Mutational variants of a minibinder designed against NrdI

The target was protein NrdI from unclassified Caudoviricetes.

Target sequence: MKLLYFSLTGNSKKFAEKLDSSIVGEPIELNRDNCDDIKMDEEYVLVCGSYNTPHAIYNHVEKFFNNGNNLELCKGIIGSGNRNLNYQFLTTPKRLCSDFNLELIAGVELFGIKNEHLEVNKKLEELSNSSIIN

Starting minibinder sequence: NLDVDDDVNIKVMRNLVKDYPSLVRRFDRIARRYRREFRRVRRRVRDEERREDLEERIERQFYRVLDMIVEEKLILEELQ

Predicted complex (target, then binder):
Amino acid sequence: MKLLYFSLTGNSKKFAEKLDSSIVGEPIELNRDNCDDIKMDEEYVLVCGSYNTPHAIYNHVEKFFNNGNNLELCKGIIGSGNRNLNYQFLTTPKRLCSDFNLELIAGVELFGIKNEHLEVNKKLEELSNSSIIN
Amino acid sequence: NLDVDDDVNIKVMRNLVKDYPSLVRRFDRIARRYRREFRRVRRRVRDEERREDLEERIERQFYRVLDMIVEEKLILEELQ
């Protein structure tokens, strides 16, 4: 199982780099320049930043999901957002999950805190073990 | 470890707002304020655990506030 991240400001990248690489390996960057070109050949989890303007992240992730089998291989989304947005916290990852029928595995703030990393690593390990069975 | 001049993420965020002079001015003012607070904690807080906790809190609040300036830029960009 692989880990992808879409990070406009580097916060989601910073979070992804702190996750246990023995579970998911080295994080792979998804961005506005390569979203049309990446075709996944194994299951993955996406770490996704959150900005309310669709042209920032949403539109590019949508293009990626429409490429090859990328949507089918997605095990879920981990959202990275800004709590200063209050009720709009994680709007982009939540909208992606709703529109593409995906699980929002977790929500963290920016590059995360220690407890958030621990919790996410546990969920990734569970998802990775489930993939082995199938 | 907050070093505005060497932090790649800070440079990325500043570059995203570079075409909006009022946002750049606010970004730079906020960055100077937080850099000063970070240095004060390093000089004055002797207990290592307490110092590291305060540095982490300052860093998180700093990124949270700068990230909101990026959000504002993205909104302005959409209106153009």

All structures and binding outcomes described here were computed, not measured.

The first variant carried R60V, in helix 3 of the binder, and the modelled interface improved over the starting design. Arg60 had rested against target Ile113, whereas Val60 touched both Ile113 and Phe111. A compact hydrocarbon side chain probably suited this nonpolar patch better than a long, charged one. Binder Glu56 also gained a hydrogen bond to the backbone of target Lys114. This variant became the working design.

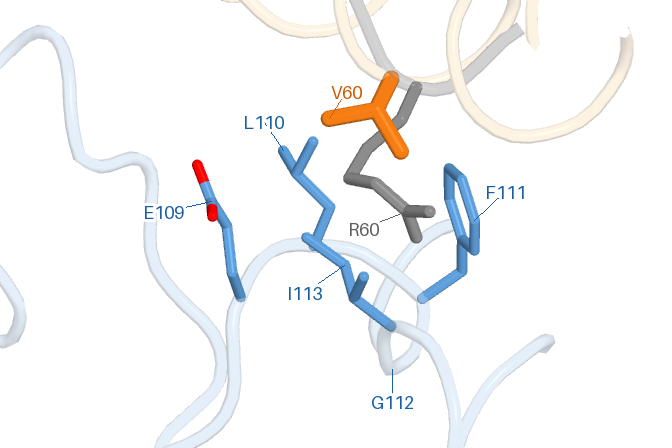
R60V, with the old side chain in gray, the new one in orange, and target residues including Phe111 and Ile113 in blue. The close-ups each come from a single predicted structure, whose polar contacts are dashed; some don't hold up in repeat predictions, and the text doesn't count them.

With R64S+E77Y, both in helix 3, the modelled interface deteriorated sharply. Ser64 kept the backbone hydrogen bond to target Asn82 but lost the arginine's packing against Asn84 and its salt bridge to Glu109, as expected of a short, neutral side chain. Tyr77 lay against target His55, to which Glu77 had hydrogen-bonded. Either loss could have mattered, and neither mutation was kept.

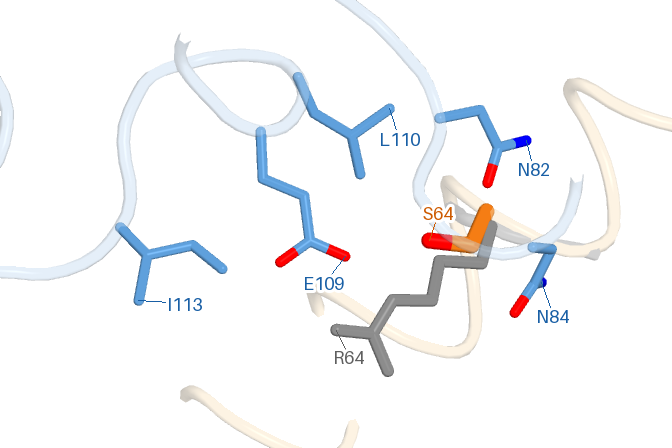
R64S beside target Asn82, Asn84 and Glu109.

The modelled interface also deteriorated with M68L+I75T, and this helix 3 pair was dropped. Met68 had contacted target Asn82, Asn84 and Leu85, but Leu68 no longer reached Asn82, perhaps because leucine is shorter and less flexible. Binder position 75 only grazed target Thr53 as either isoleucine or threonine, although its contribution could not be excluded.

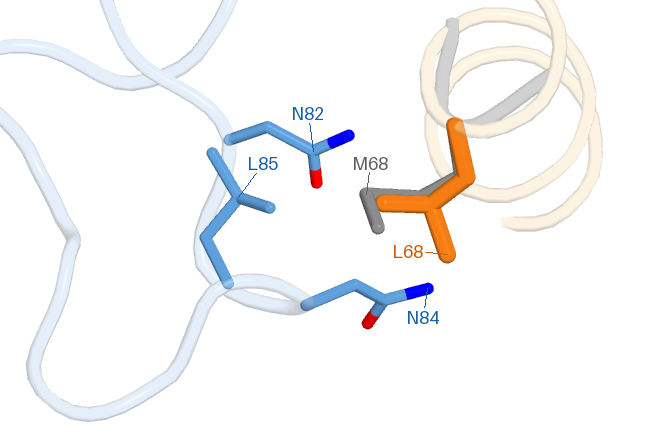
M68L with target Asn82, Asn84 and Leu85.

L16Y+L74V altered helices 1 and 3, and the modelled interface deteriorated markedly. Tyr16 retained the leucine's contact with target Leu8 and added Thr9. The shorter Val74 stayed against target Tyr51, Thr53 and Ala56 and made a backbone hydrogen bond to His55, but lost Leu8. Altered hydrophobic packing around target Leu8 was one possible cause. The working design was unchanged.

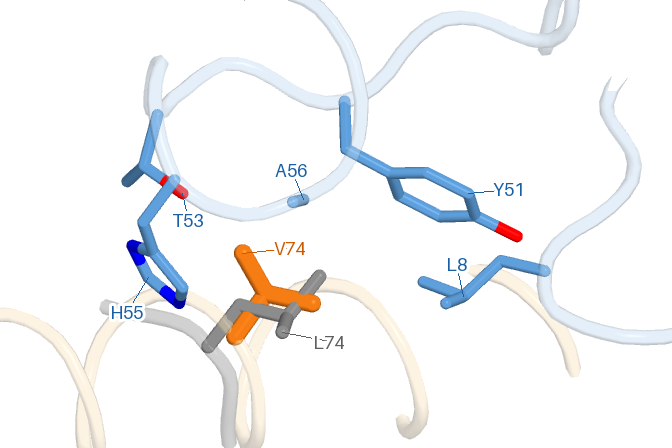
L74V among target Leu8, Tyr51, Thr53, His55 and Ala56.

When the neighbouring helix 3 mutations R64T+V65H were introduced, the modelled interface deteriorated severely, and both were discarded. Thr64 touched target Asn82 and Asn84 but lacked the backbone hydrogen bond to Asn82 and the salt bridge to Glu109. Val65 had only brushed target Asn84, and His65 made no persistent contact. As with serine, the result suggested that position 64 benefited from arginine's reach and positive charge.

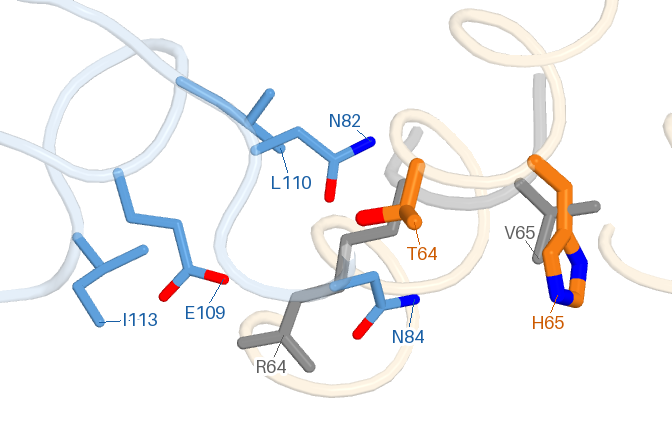
R64T+V65H near target Asn82, Asn84 and Glu109.

The next variant, E59Q+E71N, neutralised two acidic positions in helix 3, and the modelled interface improved. Gln59 remained against target Phe111 while giving up a salt bridge to Lys14. Asn71 preserved the glutamate's contact with target Tyr51 and its hydrogen bond to the Asn52 backbone, and packed against Asn52 instead of Leu85. A small neutral amide may be easier to bury here than a carboxylate, but neither mutation was tested alone. Both joined R60V in the working design.

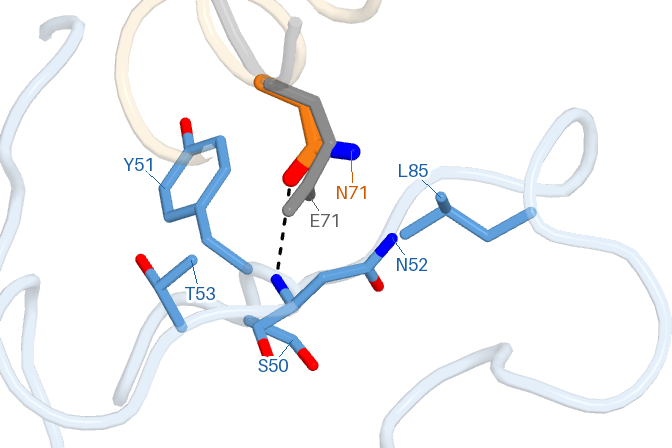
E71N with target Tyr51, Asn52 and Leu85.

L66M+N71D, in the same helix, caused a large deterioration of the modelled interface and was not retained. Binder position 66 had no stable target contact before or after. Asp71 kept the asparagine's contacts with target Tyr51 and Asn52 and even added hydrogen bonding to Asn52, so the local contacts did not explain the result. The cost of stripping water from a charged group may have contributed.

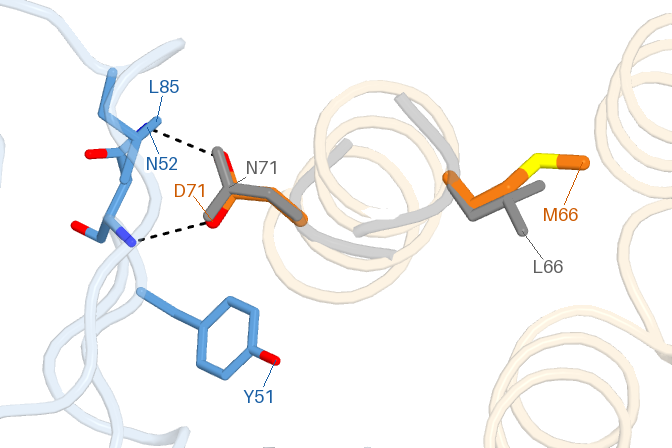
L66M+N71D, shown with target Tyr51, Asn52 and Leu85.

Under N71M+L74T, the modelled interface again deteriorated greatly. Met71 still touched target Tyr51 but, lacking an amide, lost the hydrogen bond to the Asn52 backbone. The smaller, more polar Thr74 kept target Ala56 and lost Tyr51. In helix 1, binder Val12 and Met13 came away from target Thr9, suggesting a wider shift in how the binder sat. The pair was set aside.

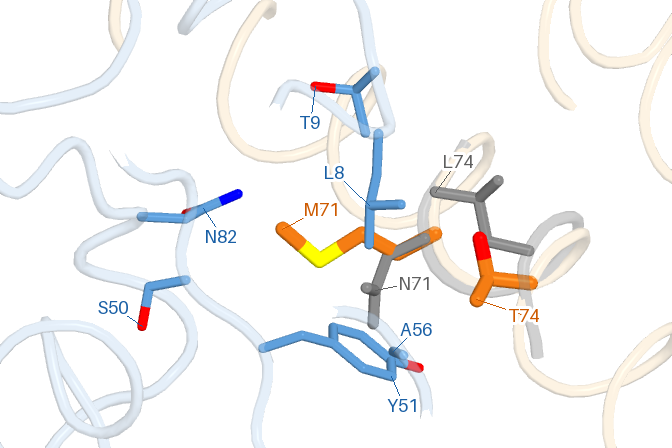
N71M+L74T, with the old binder superimposed on the new pose, near target Leu8, Thr9, Tyr51 and Ala56.

V12Y+V60Y placed tyrosines in helices 1 and 3, and the modelled interface deteriorated substantially. Tyr12 added target Gly10 to the valine's contact with Thr9, while Tyr60 kept target Ile113 but lost Phe111. Binder Met13 and Leu16 separated from target Thr9 and Leu8, respectively. The bulky rings may have hindered close approach, and both valines stayed in the working design.

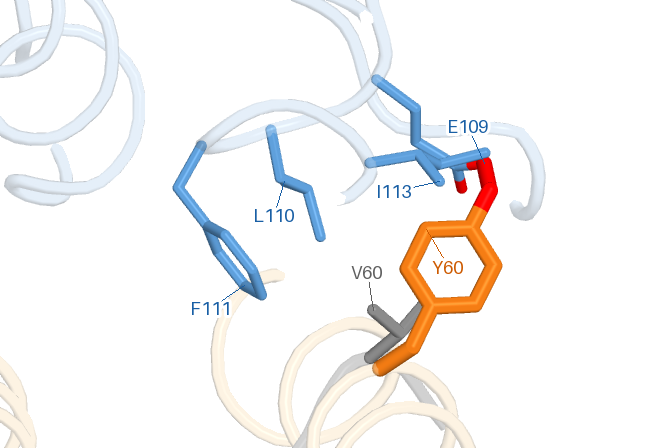
V60Y beside target Glu109, Leu110, Phe111 and Ile113.

The single helix 1 mutation L16D made the modelled interface deteriorate sharply and was rejected. Leu16 had packed against target Leu8, whereas Asp16 merely skimmed Thr9. Binder Asn9 and Val12 also lost their contacts along the target loop at Thr9 and Gly10. A carboxylate is a poor partner for leucine, and the hydrophobic contact probably helped hold helix 1 in place.

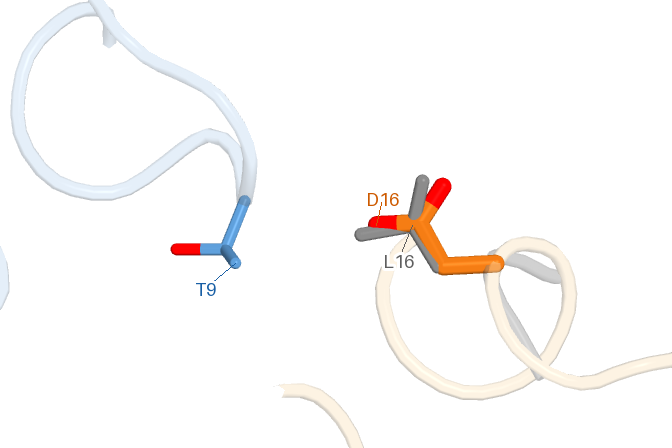
L16D and target Thr9, with the old binder overlaid on the new pose.

For V65D+E78R, in helix 3, the modelled interface deteriorated. Asp65, like the valine, scarcely reached target Asn84. Arg78 remained on target Thr53 but lost the packing and hydrogen bond that Glu78 had made with His55. An acidic hydrogen-bond acceptor may have suited that histidine better, although the new charge at binder position 65 could also have mattered. Neither mutation was carried forward.

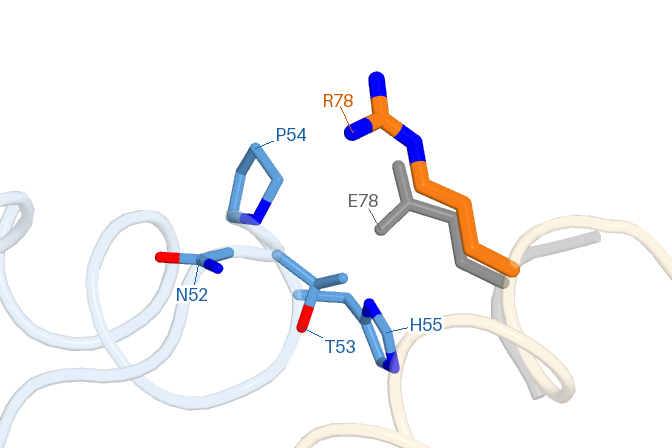
E78R near target Thr53, Pro54 and His55.

A marked deterioration of the modelled interface followed L16S+E77D, which shortened side chains in helices 1 and 3. Ser16 lost target Leu8, and Asp77 lost its hydrogen bond and packing with target His55, leaving neither with a lasting contact. Because aspartate retains glutamate's charge, the lost histidine contact probably reflected insufficient length. Leu16 and Glu77 were retained in the binder.

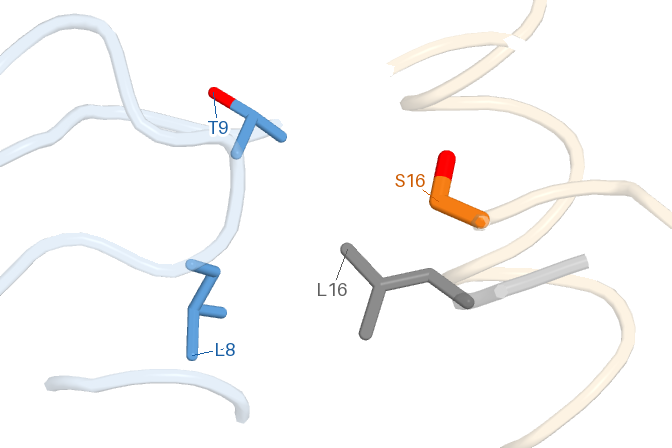
L16S with target Leu8 and Thr9.

The helix 3 pair E56F+M68V led the modelled interface to deteriorate and was not adopted. Phe56 exchanged the glutamate's contacts with target Lys114, including the hydrogen bond to its backbone, for packing against Phe111 and Ile113. Val68 hardly reached target Asn82, Asn84 and Leu85, against which methionine had lain. This was consistent with a need for length at binder position 68, as the leucine variant had suggested.

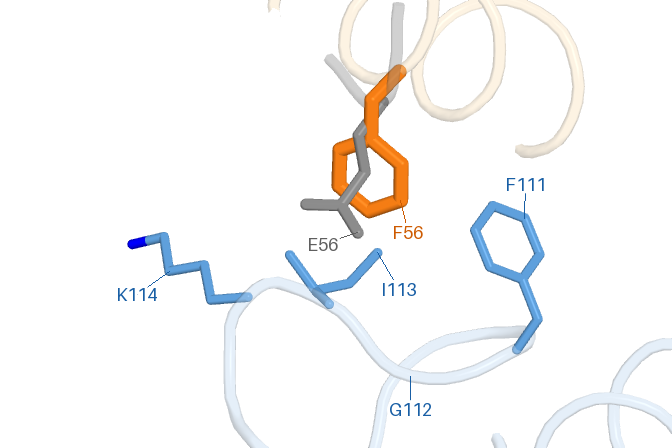
E56F alongside target Phe111, Ile113 and Lys114.

When V60Y was tested alone, the modelled interface deteriorated. Tyr60 touched target Glu109 and Leu110 as well as the valine's partners, Phe111 and Ile113, but binder Glu56 lost its hydrogen bond to the backbone of target Lys114. Broader contact therefore brought no predicted benefit. Valine, preferred over both arginine and tyrosine, seemed the better size for this site and was kept.

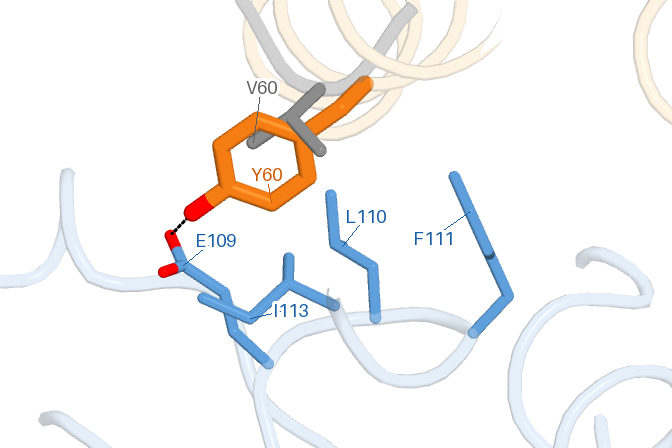
V60Y with target Glu109, Leu110, Phe111 and Ile113.

With N9Q+V41I, in helices 1 and 2, the modelled interface improved. Asn9 had touched target Gly10 and hydrogen-bonded to Asn11. Gln9, longer by a methylene group, kept these interactions, packed against target Lys14, and added hydrogen bonds to Lys14 and the Thr9 backbone. Binder position 41 made no regular target contact as either residue. Glutamine's reach offered a plausible explanation, although an effect of Ile41 on the binder's fold remained possible. Both mutations entered the working design.

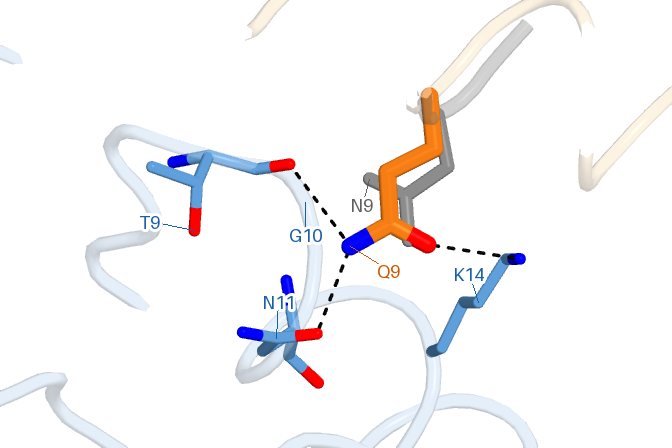
N9Q among target Thr9, Gly10, Asn11 and Lys14.

The modelled interface deteriorated strongly with D5N+L74I, in helices 1 and 3. Asn5 lost the aspartate's marginal contact with target Lys14, and binder Gln9 also disengaged from that lysine. Ile74 kept target Leu8 but lost Tyr51 and Ala56. Like valine and threonine, isoleucine branches next to the backbone and may have fitted this site poorly, though each was tested alongside another mutation. The pair was discarded.

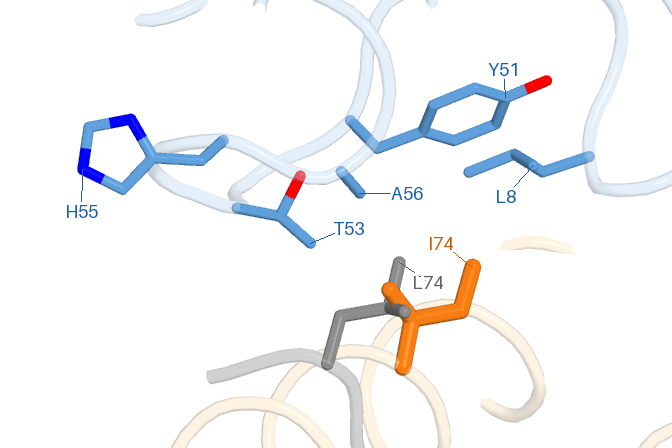
L74I near target Leu8, Tyr51 and Ala56.

The best design overall carried N9Q+V41I+E59Q+R60V+E71N. Its modelled interface was greatly improved over the start and was predicted with confidence.

Final minibinder sequence: NLDVDDDVQIKVMRNLVKDYPSLVRRFDRIARRYRREFRRIRRRVRDEERREDLEERIQVQFYRVLDMIVNEKLILEELQ

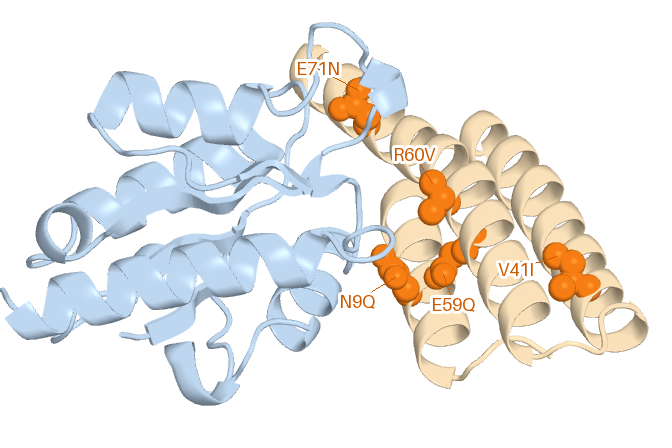
The final complex, with the target in pale blue, the binder in pale orange, and side chains that differ from the start as orange spheres.

Taken together, the predictions favoured a binder that engaged the target's loops through helices 1 and 3. In helix 1, they favoured a long amide at position 9 for target Asn11 and Lys14, with hydrophobic Val12, Met13 and Leu16 over target Thr9 and Leu8. In helix 3, the preferred nonpolar residues were a compact Val60 for target Phe111 and Ile113, a flexible Met68 for target Asn82, Asn84 and Leu85, and Leu74 for target Leu8, Tyr51 and Ala56. Polar contacts came from Arg64 to target Glu109, the unvaried Asp67 to target Tyr51 and Asn82, a neutral Asn71 to target Asn52, and Glu77 and Glu78 to target His55.

Single mutations argued most directly against aspartate at binder position 16 and arginine or tyrosine at 60. With less certainty, because mutations were paired, the predictions also disfavoured shorter side chains at 64, 68 and 77, tyrosine at 12, 16 or 77, an acid or methionine at 71, branching next to the backbone at 74, and arginine at 78.